User: The target is a MupG family TIM beta-alpha barrel fold protein from an unclassified Exiguobacterium, and the binder is a 64-residue minibinder.

Target: MKGLSIYLSEPITEETSEWLQRMSAVGFTSLFTSLHIPEDDSSLYVERLQALGHLARELGFELVVDIAPASLATLGKTWETAATLTDWGVTGLRLDYGISPQQIATLSNQMMVALNASTLTADELTEMKAQGLRIDHTEAWHTFYPRPETGLDRTWFDEKNAWLQAQGLRVQAFI

Starting design: MEAREMTLEEFLKEYPDYEFDNPLVESAERVIVIETPKSLDVFPDSDNLWIEKDPDGKPVAYLI

Folding the sequences together gives this model.
């Protein structure tokens, strides 16, 4: 999979659309953004997220959003209503904290969920499965980007990925 | 902005003085070339490519 990160701190413009069209032509299919809504700028970030979601839908990109629980609340949403973000062109949610295994399992039946591959445990995954986790809507995404300068533990990384894949999860790692 | 897919050989013919700073690009058979008025960025063409921009707009890419 080829993917792009887009920052909502910057405007979504015609240049954004031209960029995404050209990147699509060379095989990019996925977008990621982190939604941190400043308390005094919420309407601006909603507008930008909607604009990005409309572009993603128009151009055939998946849009995965990392949304903090505080940002979700600022949108007037809960984990039980978070799937309404699909109306804006969001195809998946990156989930780290502030959500229960039951909530994750329920959400996975409504949209794609991306779990933290680096921290996911066997006990957590077992509980999510017991709560009805939809495996084919569930991916495991790393938060670490192994770089020569960071000294990422490659043995740990390879072993973790093999374990996740053996669980039936598609692993995305940005190395 | 231009975004092109080509062989590494084709890239080096177009940019013969290019100095590699990423061994993954230097060893790639195919590359993705992103050219703007301000920058030339080269990535290995892979099914596990992710491009991230820092706040200064410099693209950073990773492979799995």
């Amino acid at each position: 999979m080829k993917g792009l990160s887009i920052y909502l701190s910057e405007p979504i413009t015609e240049e954004t659309s031209e960029w995404l069209q050209r990147m699509s032509a060379v095989g990019f299919t996925s977008l990621f953004t982190s939604l941190h809504i400043p308390e005094d700028d919420s309407s601006l970030y909603v507008e930008r997220l909607q604009a990005l979601g409309h572009l993603a839908r128009e151009l055939g990109f998946e849009l995965v959003v990392d949304i903090a629980p505080a940002s979700l609340a600022t949108l007037g949403k809960t984990w039980e209503t978070a799937a309404t973000l699909t109306d804006w062109g969001v195809t998946g949610l990156r989930l780290d904290y502030g959500i229960s295994p039951q909530q994750i399992a329920t959400l996975s039946n409504q949209m794609m969920v991306a779990l933290n591959a680096s921290t996911l445990t066997a006990d957590e995954l077992t509980e999510m499965k017991a709560q009805g986790l939809r495996i084919d809507h569930t991916e495991a995404w790393h938060t670490f980007y192994p770089r020569p300068e960071t000294g990422l533990d490659r043995t740990w990384f390879d072993e973790k990925n093999a374990w996740l894949q053996a669980q039936g999860l598609r692993v995305q790692a940005f190395i | 902005m231009e975004a092109r897919e080509m062989t590494l050989e084709e890239f080096l013919k177009e940019y013969p003085d290019y100095e590699f700073d990423n061994p993954l690009v230097e060893s790639a058979e195919r590359v993705i070339v992103i050219e703007t008025p301000k920058s030339l960025d080269v990535f290995p063409d892979s099914d596990n490519l992710w491009i991230e921009k820092d706040p200064d707009g410099k693209p950073v890419a990773y492979l799995i």

How does the binder sit?

Expert: All structures here are predicted, and each outcome comes from scoring their interfaces, not from measurement. Binder Leu49 and Ile51 pair backbones with the target strand Gly3 to Ser5. Between them, Trp50 lies against that strand and target Ser30, Phe32 and Phe174. Binder Met1, Ala3, Ile32 and Ile34 cover the target's helical Trp19, Arg22, Met23 and Val26, while binder Asp45 and Asp47 form salt bridges with target Lys2.

User: What does Asn48Val/Glu52Phe do?

Expert: Asn48 grazes target Met1, and Glu52 rests on target Ser5. This candidate is inferior to the start by the score. The binder sits differently, and neither new residue holds a contact, so the added hydrophobic surface apparently finds no partner.

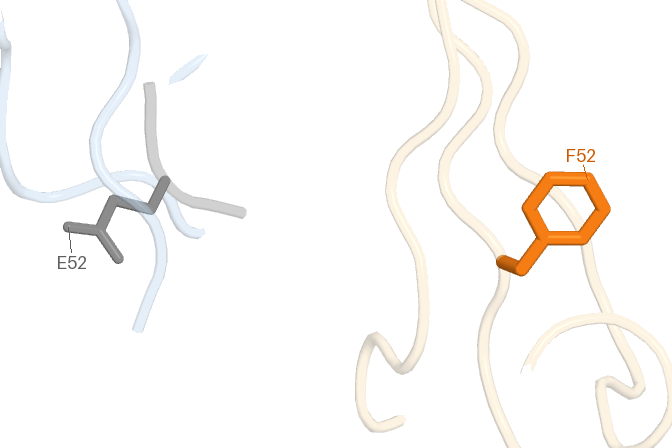
Glu52Phe is shown with the old binder laid onto the new pose, old side chain gray and new orange, with no target residue (blue elsewhere) near enough to draw. Each close-up shows one of several predicted models, with close polar atoms joined by dashes; some don't hold up in repeat predictions, and the text doesn't count them.

User: And Leu49Tyr?

Expert: Leu49 bonds to target Gly3 through the backbone and leans on target Phe28. The change is predicted to impair binding severely, leaving no reliable pose. Tyrosine may fit poorly beside the paired strands.

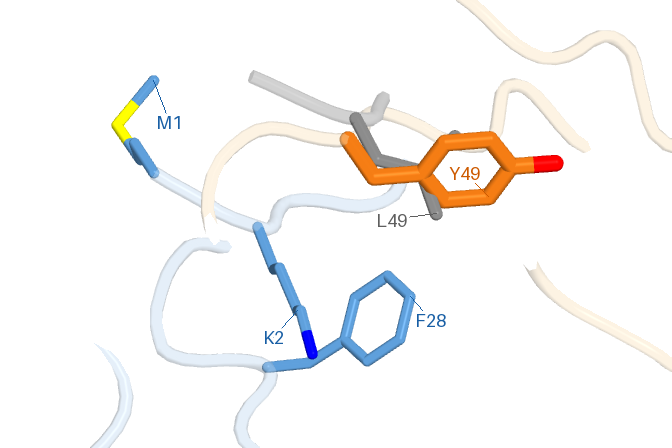
Leu49Tyr is shown with target Met1, Lys2 and Phe28.

User: What about Tyr62Asp/Leu63Trp?

Expert: Tyr62 touches target Tyr145, Arg147 and Ile175, hydrogen bonding to the arginine; Leu63 has no stable partner. The candidate is superior by the score and becomes the baseline, the design that further changes build on and are compared with. Asp62 only brushes target Ile175, and Trp63 takes over contact with target Tyr145, though binder Asp47 loses its salt bridge. Either change could be responsible.

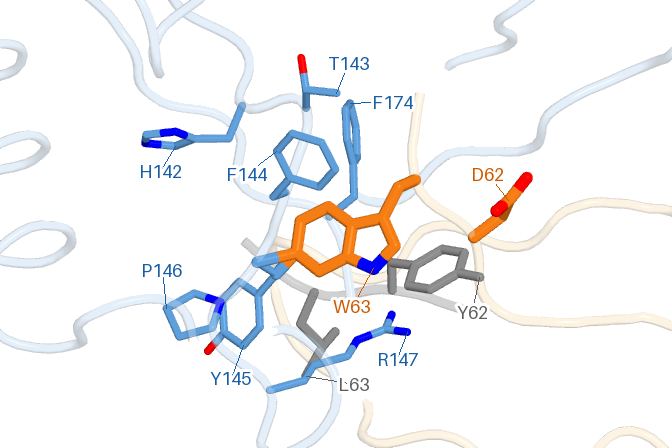
Tyr62Asp/Leu63Trp is overlaid on the new pose near target Tyr145, Pro146 and Arg147.

User: How does Asn48Asp/Lys53Asp fare?

Expert: Asn48 now shares a backbone hydrogen bond with target Ile175, and Lys53 skims target Ser5, Tyr7 and Trp19. By the score, the pair is far inferior, with no dependable placement. Extra negative charge in an already acidic stretch may be to blame.

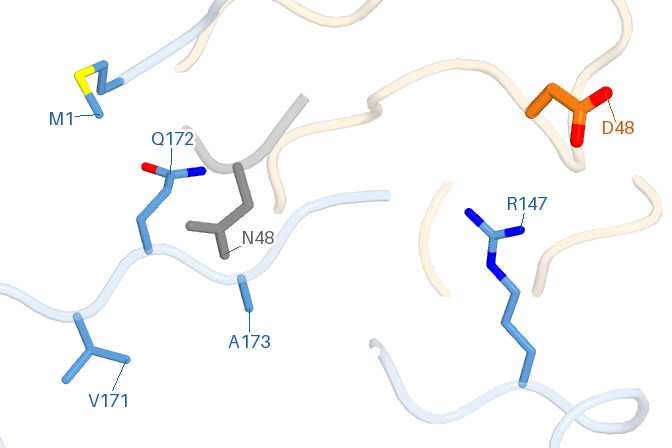
Asn48Asp is laid onto the earlier pose near target Met1, Arg147 and Gln172.

User: And Ala3Ser/Glu52Met?

Expert: Ala3 lightly meets target Arg22, Met23 and Val26. Glu52 lies against target Ser5 and Tyr7, hydrogen bonding to the latter. Together the changes are predicted to impair binding greatly, and the pose becomes uncertain. Losing that bond could matter, as could placing a hydroxyl by a largely nonpolar patch.

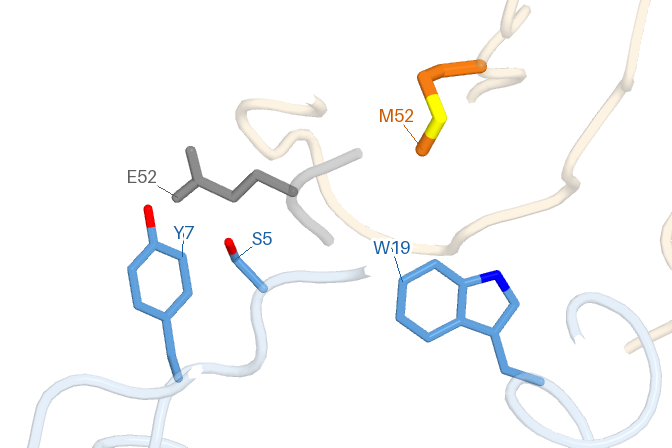
Glu52Met is laid onto the earlier pose beside target Ser5, Tyr7 and Trp19.

User: What happens with Asn48Asp/Ile64Val?

Expert: Asn48 has its backbone bond to target Ile175, and Ile64 touches target Phe32. The candidate is about level by the score, so the baseline stays. Asp48 keeps the bond and rests against target Ala173 and Ile175, while Val64 grazes target Pro146 and Arg147. Asp48 thus seems tolerable, which casts suspicion on Lys53Asp in the earlier pair.

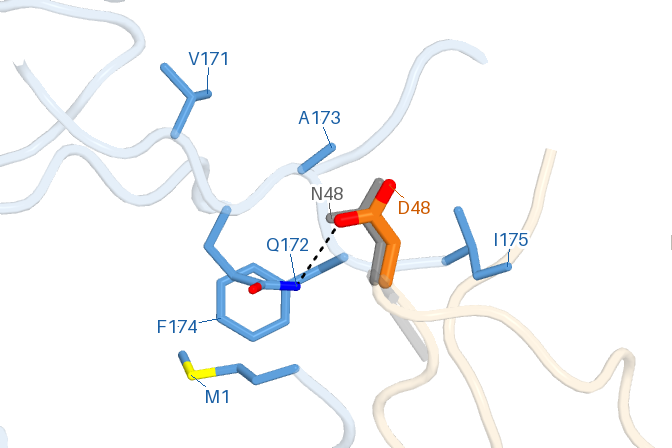
Asn48Asp is shown with target Ala173, Phe174 and Ile175.

User: And Ala3Gly/Leu49Met?

Expert: Ala3 skims the target helix, while Leu49 contacts target Lys2 and Phe28 and bonds to Gly3. This candidate is far inferior by the score and cannot be placed reliably. Glycine removes a side chain and methionine is more flexible than leucine, so both sites may loosen.

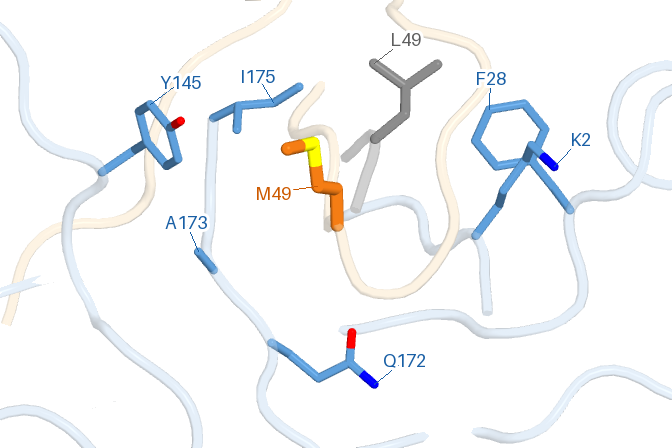
Leu49Met is shown with target Lys2, Phe28 and Ile175.

User: What about Lys53Val/Asp62Tyr?

Expert: Lys53 has faint contact with target Ser5, Tyr7 and Trp19, as Asp62 does with target Ile175. The pair is predicted to impair binding. The binder adopts another pose, with Val53 unengaged and Tyr62 against target Lys2, Phe28 and Ile175. The rearrangement obscures which change is responsible.

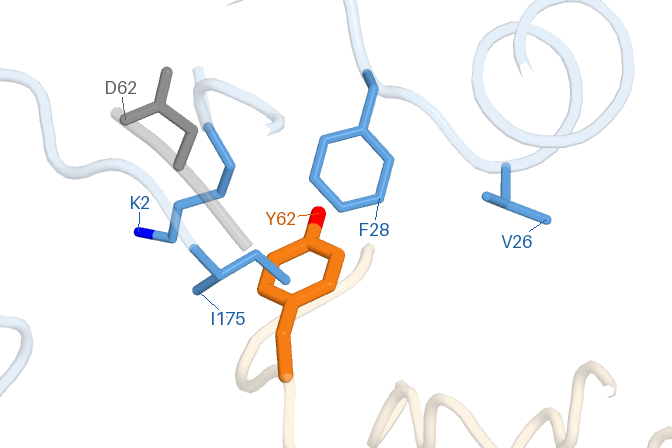
Asp62Tyr is overlaid on the new pose with target Lys2, Val26, Phe28 and Ile175.

User: And Asp47Tyr/Glu52Asp?

Expert: Asp47 pairs backbones with target Met1, and Glu52 contacts target Ser5 and bonds to Tyr7. The result is far inferior by the score, without a trustworthy pose. The shorter Asp52 might not reach target Tyr7, or tyrosine might disturb the binder's loop.

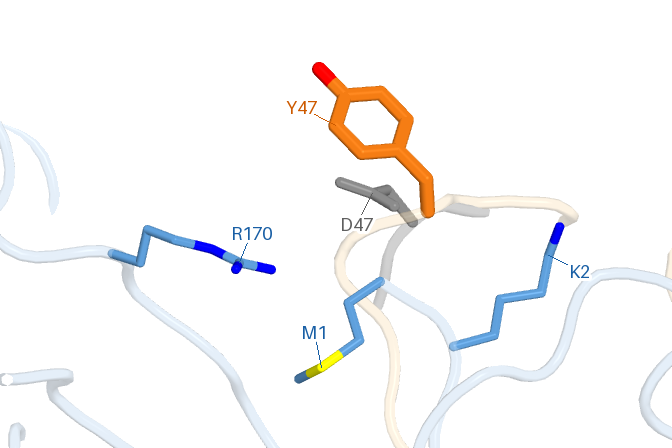
Asp47Tyr is shown with target Met1, Lys2 and Arg170.

User: How about Asp47Ser/Asn48Arg?

Expert: The old residues make backbone bonds to target Met1 and Ile175, respectively. Replacing both is predicted to impair binding sharply, and no clear pose emerges. Side chains influence loop shape, so these changes may misalign the bonding backbone.

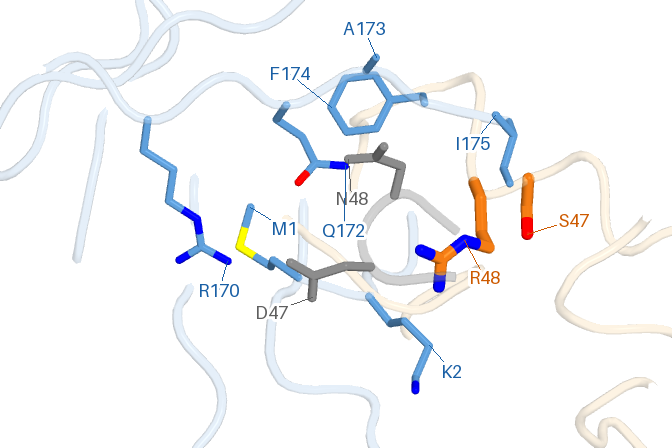
Asp47Ser/Asn48Arg is laid onto the earlier pose near target Met1, Lys2 and Ile175.

User: What does Trp63Leu do?

Expert: Trp63 rests on target Tyr145. Restoring leucine is superior by the score and gives the new baseline. Leu63 merely brushes target Phe32, so the contacts do not explain the gain. Only Tyr62Asp now differs from the start, which suggests that it drove the earlier improvement.

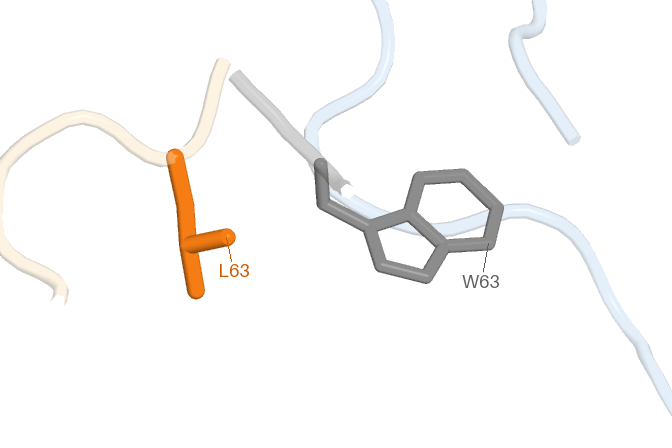
Trp63Leu is overlaid on the new pose, with no target residue close enough to draw.

User: And Asp62Tyr/Ile64Leu?

Expert: In this baseline, Asp62 grazes target Tyr7 and Phe32, and Ile64 meets target Phe32 and Trp141. The candidate is inferior by the score. In a shifted pose, Tyr62 regains its starting contacts and Leu64 reaches target Phe157 and Ala173, but binder Leu24 and Pro44 leave target Ile175. This fits a preference for aspartate at 62, although Leu64 may contribute.

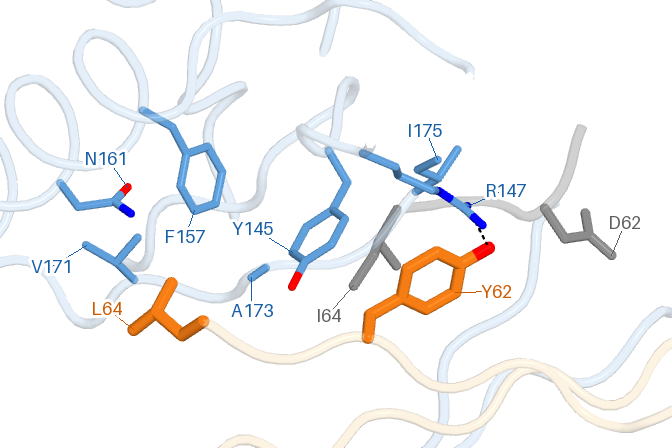
Asp62Tyr/Ile64Leu is overlaid on the new pose with target Tyr145, Arg147, Phe157 and Ala173.

User: What about Ala3Val/Pro55Glu?

Expert: Ala3 sits against target Arg22 and Val26, and Pro55 against target Tyr7. The pair is predicted to improve binding greatly and becomes the baseline. Val3 adds target Met23, while Glu55 has no lasting contact. As the pose shifts, binder Glu5 reaches target Val26, Ile51 meets target Trp19, and Asp62 forms a salt bridge with target Arg147, though some contacts with target Arg22 and Ile175 are lost. Valine plausibly fills the helical patch better, but neither change is tested alone.

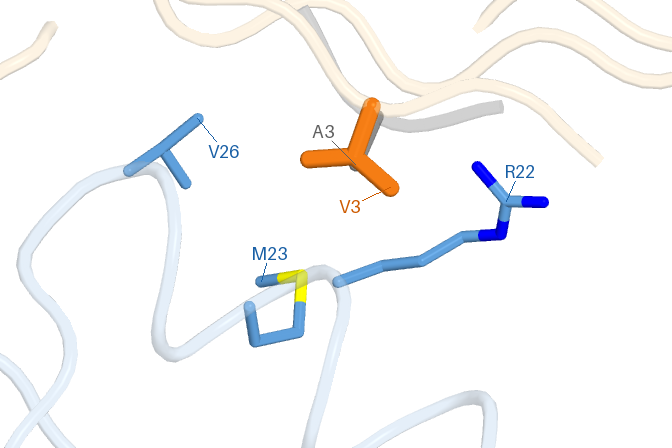
Ala3Val is shown with target Arg22, Met23 and Val26.

User: And Trp50Phe/Ile51Arg?

Expert: Trp50 spans target Gly3, Leu4, Ser30, Phe32, Trp141 and Phe174 and hydrogen bonds to Ser5. Ile51 pairs with the target strand and touches target Leu4, Trp19 and Phe28. By the score this candidate is far inferior, and its placement is unresolved. Phenylalanine lacks tryptophan's hydrogen bond donor, and arginine brings charge to a hydrophobic site; either could be costly.

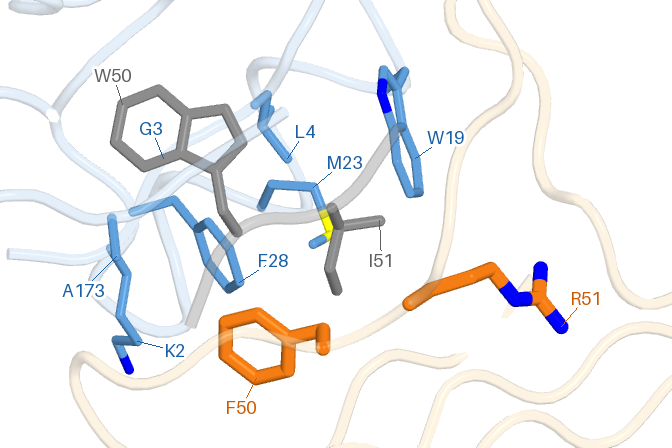
Trp50Phe/Ile51Arg is laid onto the earlier pose near target Leu4, Trp19 and Phe28.

User: How does Lys53Arg/Ala61His fare?

Expert: Lys53 lies on target Trp19, and Ala61 has no regular partner. These changes are predicted to impair binding. Arg53 keeps that contact and adds a backbone hydrogen bond to target Tyr7, and His61 meets target Ile175. However, binder Glu5, Ile51 and Ile64 lose target Val26, Trp19 and Tyr145, respectively, which may outweigh the gains.

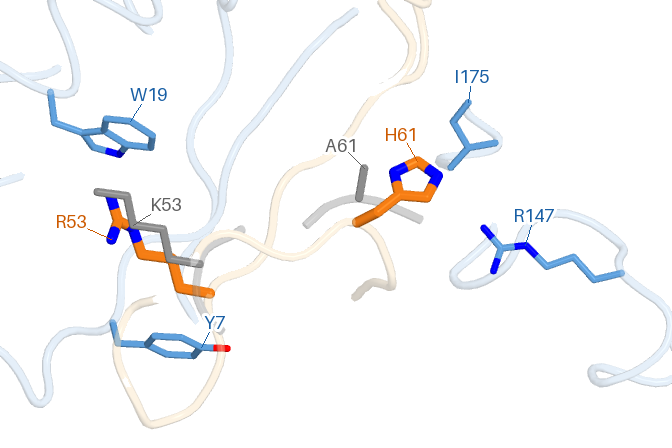
Lys53Arg/Ala61His is shown with target Tyr7, Trp19, Arg147 and Ile175.

User: And Leu49Met/Trp50Ser?

Expert: Leu49 touches target Lys2 and Phe28, and Trp50 covers the target strand and nearby aromatic rings. The candidate is far inferior by the score. The pose shifts, taking Met49 to target Tyr145 and Ile175. Ser50 hydrogen bonds to target Gln172, Ala173 and Ile175 but lacks the contacts with Leu4, Ser30, Phe32 and Trp141. The new polar bonds probably cannot replace the lost packing.

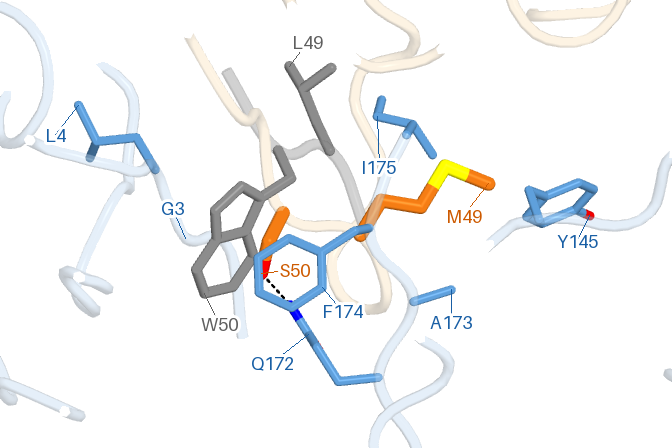
Leu49Met/Trp50Ser is shown with target Gly3, Tyr145, Gln172 and Ile175.

User: What about Val3Trp/Ile64Tyr?

Expert: Val3 contacts target Arg22, Met23 and Val26, and Ile64 contacts target Tyr145, Phe157 and Ala173. The pair is predicted to impair binding heavily. Trp3 lies on target Ala25 and Val26, and Tyr64 meets target Val171 to Ala173 and bonds to the backbone of target Met1. Binder Met1 and Ile34 both lose target Trp19, suggesting that the added bulk displaces them from the helix.

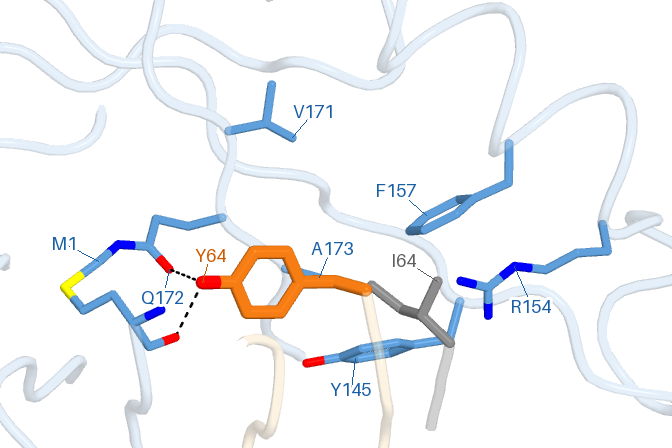
Ile64Tyr is shown with target Met1, Val171, Gln172 and Ala173.

User: Which design comes out best overall?

Expert: The one carrying Ala3Val/Pro55Glu/Tyr62Asp, which is far superior to the start by the score and has a confidently predicted interface.

Its sequence: MEVREMTLEEFLKEYPDYEFDNPLVESAERVIVIETPKSLDVFPDSDNLWIEKDEDGKPVADLI

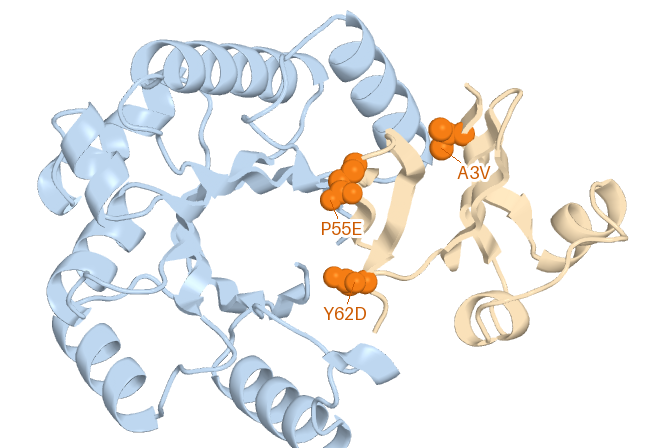
The final complex is shown with the target pale blue, the binder pale orange and the side chains of Ala3Val/Pro55Glu/Tyr62Asp as orange spheres.

User: What does this target want from a binder?

Expert: The predictions favor a segment that pairs with target Gly3 to Ser5 and carries hydrophobic side chains: leucine at 49 against target Phe28, tryptophan at 50 among target Phe32, Trp141 and Phe174, and isoleucine at 51 against target Leu4 and Trp19. Around that core, they favor keeping binder Asp47 in the loop, Glu52 by target Tyr7 and Lys53 by target Trp19.

The target helix appears to suit a modest nonpolar side chain such as valine at binder position 3, although its gain comes paired with Glu55. At 62, aspartate is favored over tyrosine and ends up beside target Arg147.

The predictions argue against tyrosine at 49 and, on the evidence of paired changes, against methionine there, smaller residues at 50, arginine at 51, aspartate at 53, and large aromatics at 3 and 64. They generally favor preserving the packing on both the target's strand and its helix over adding hydrogen bonds at its expense.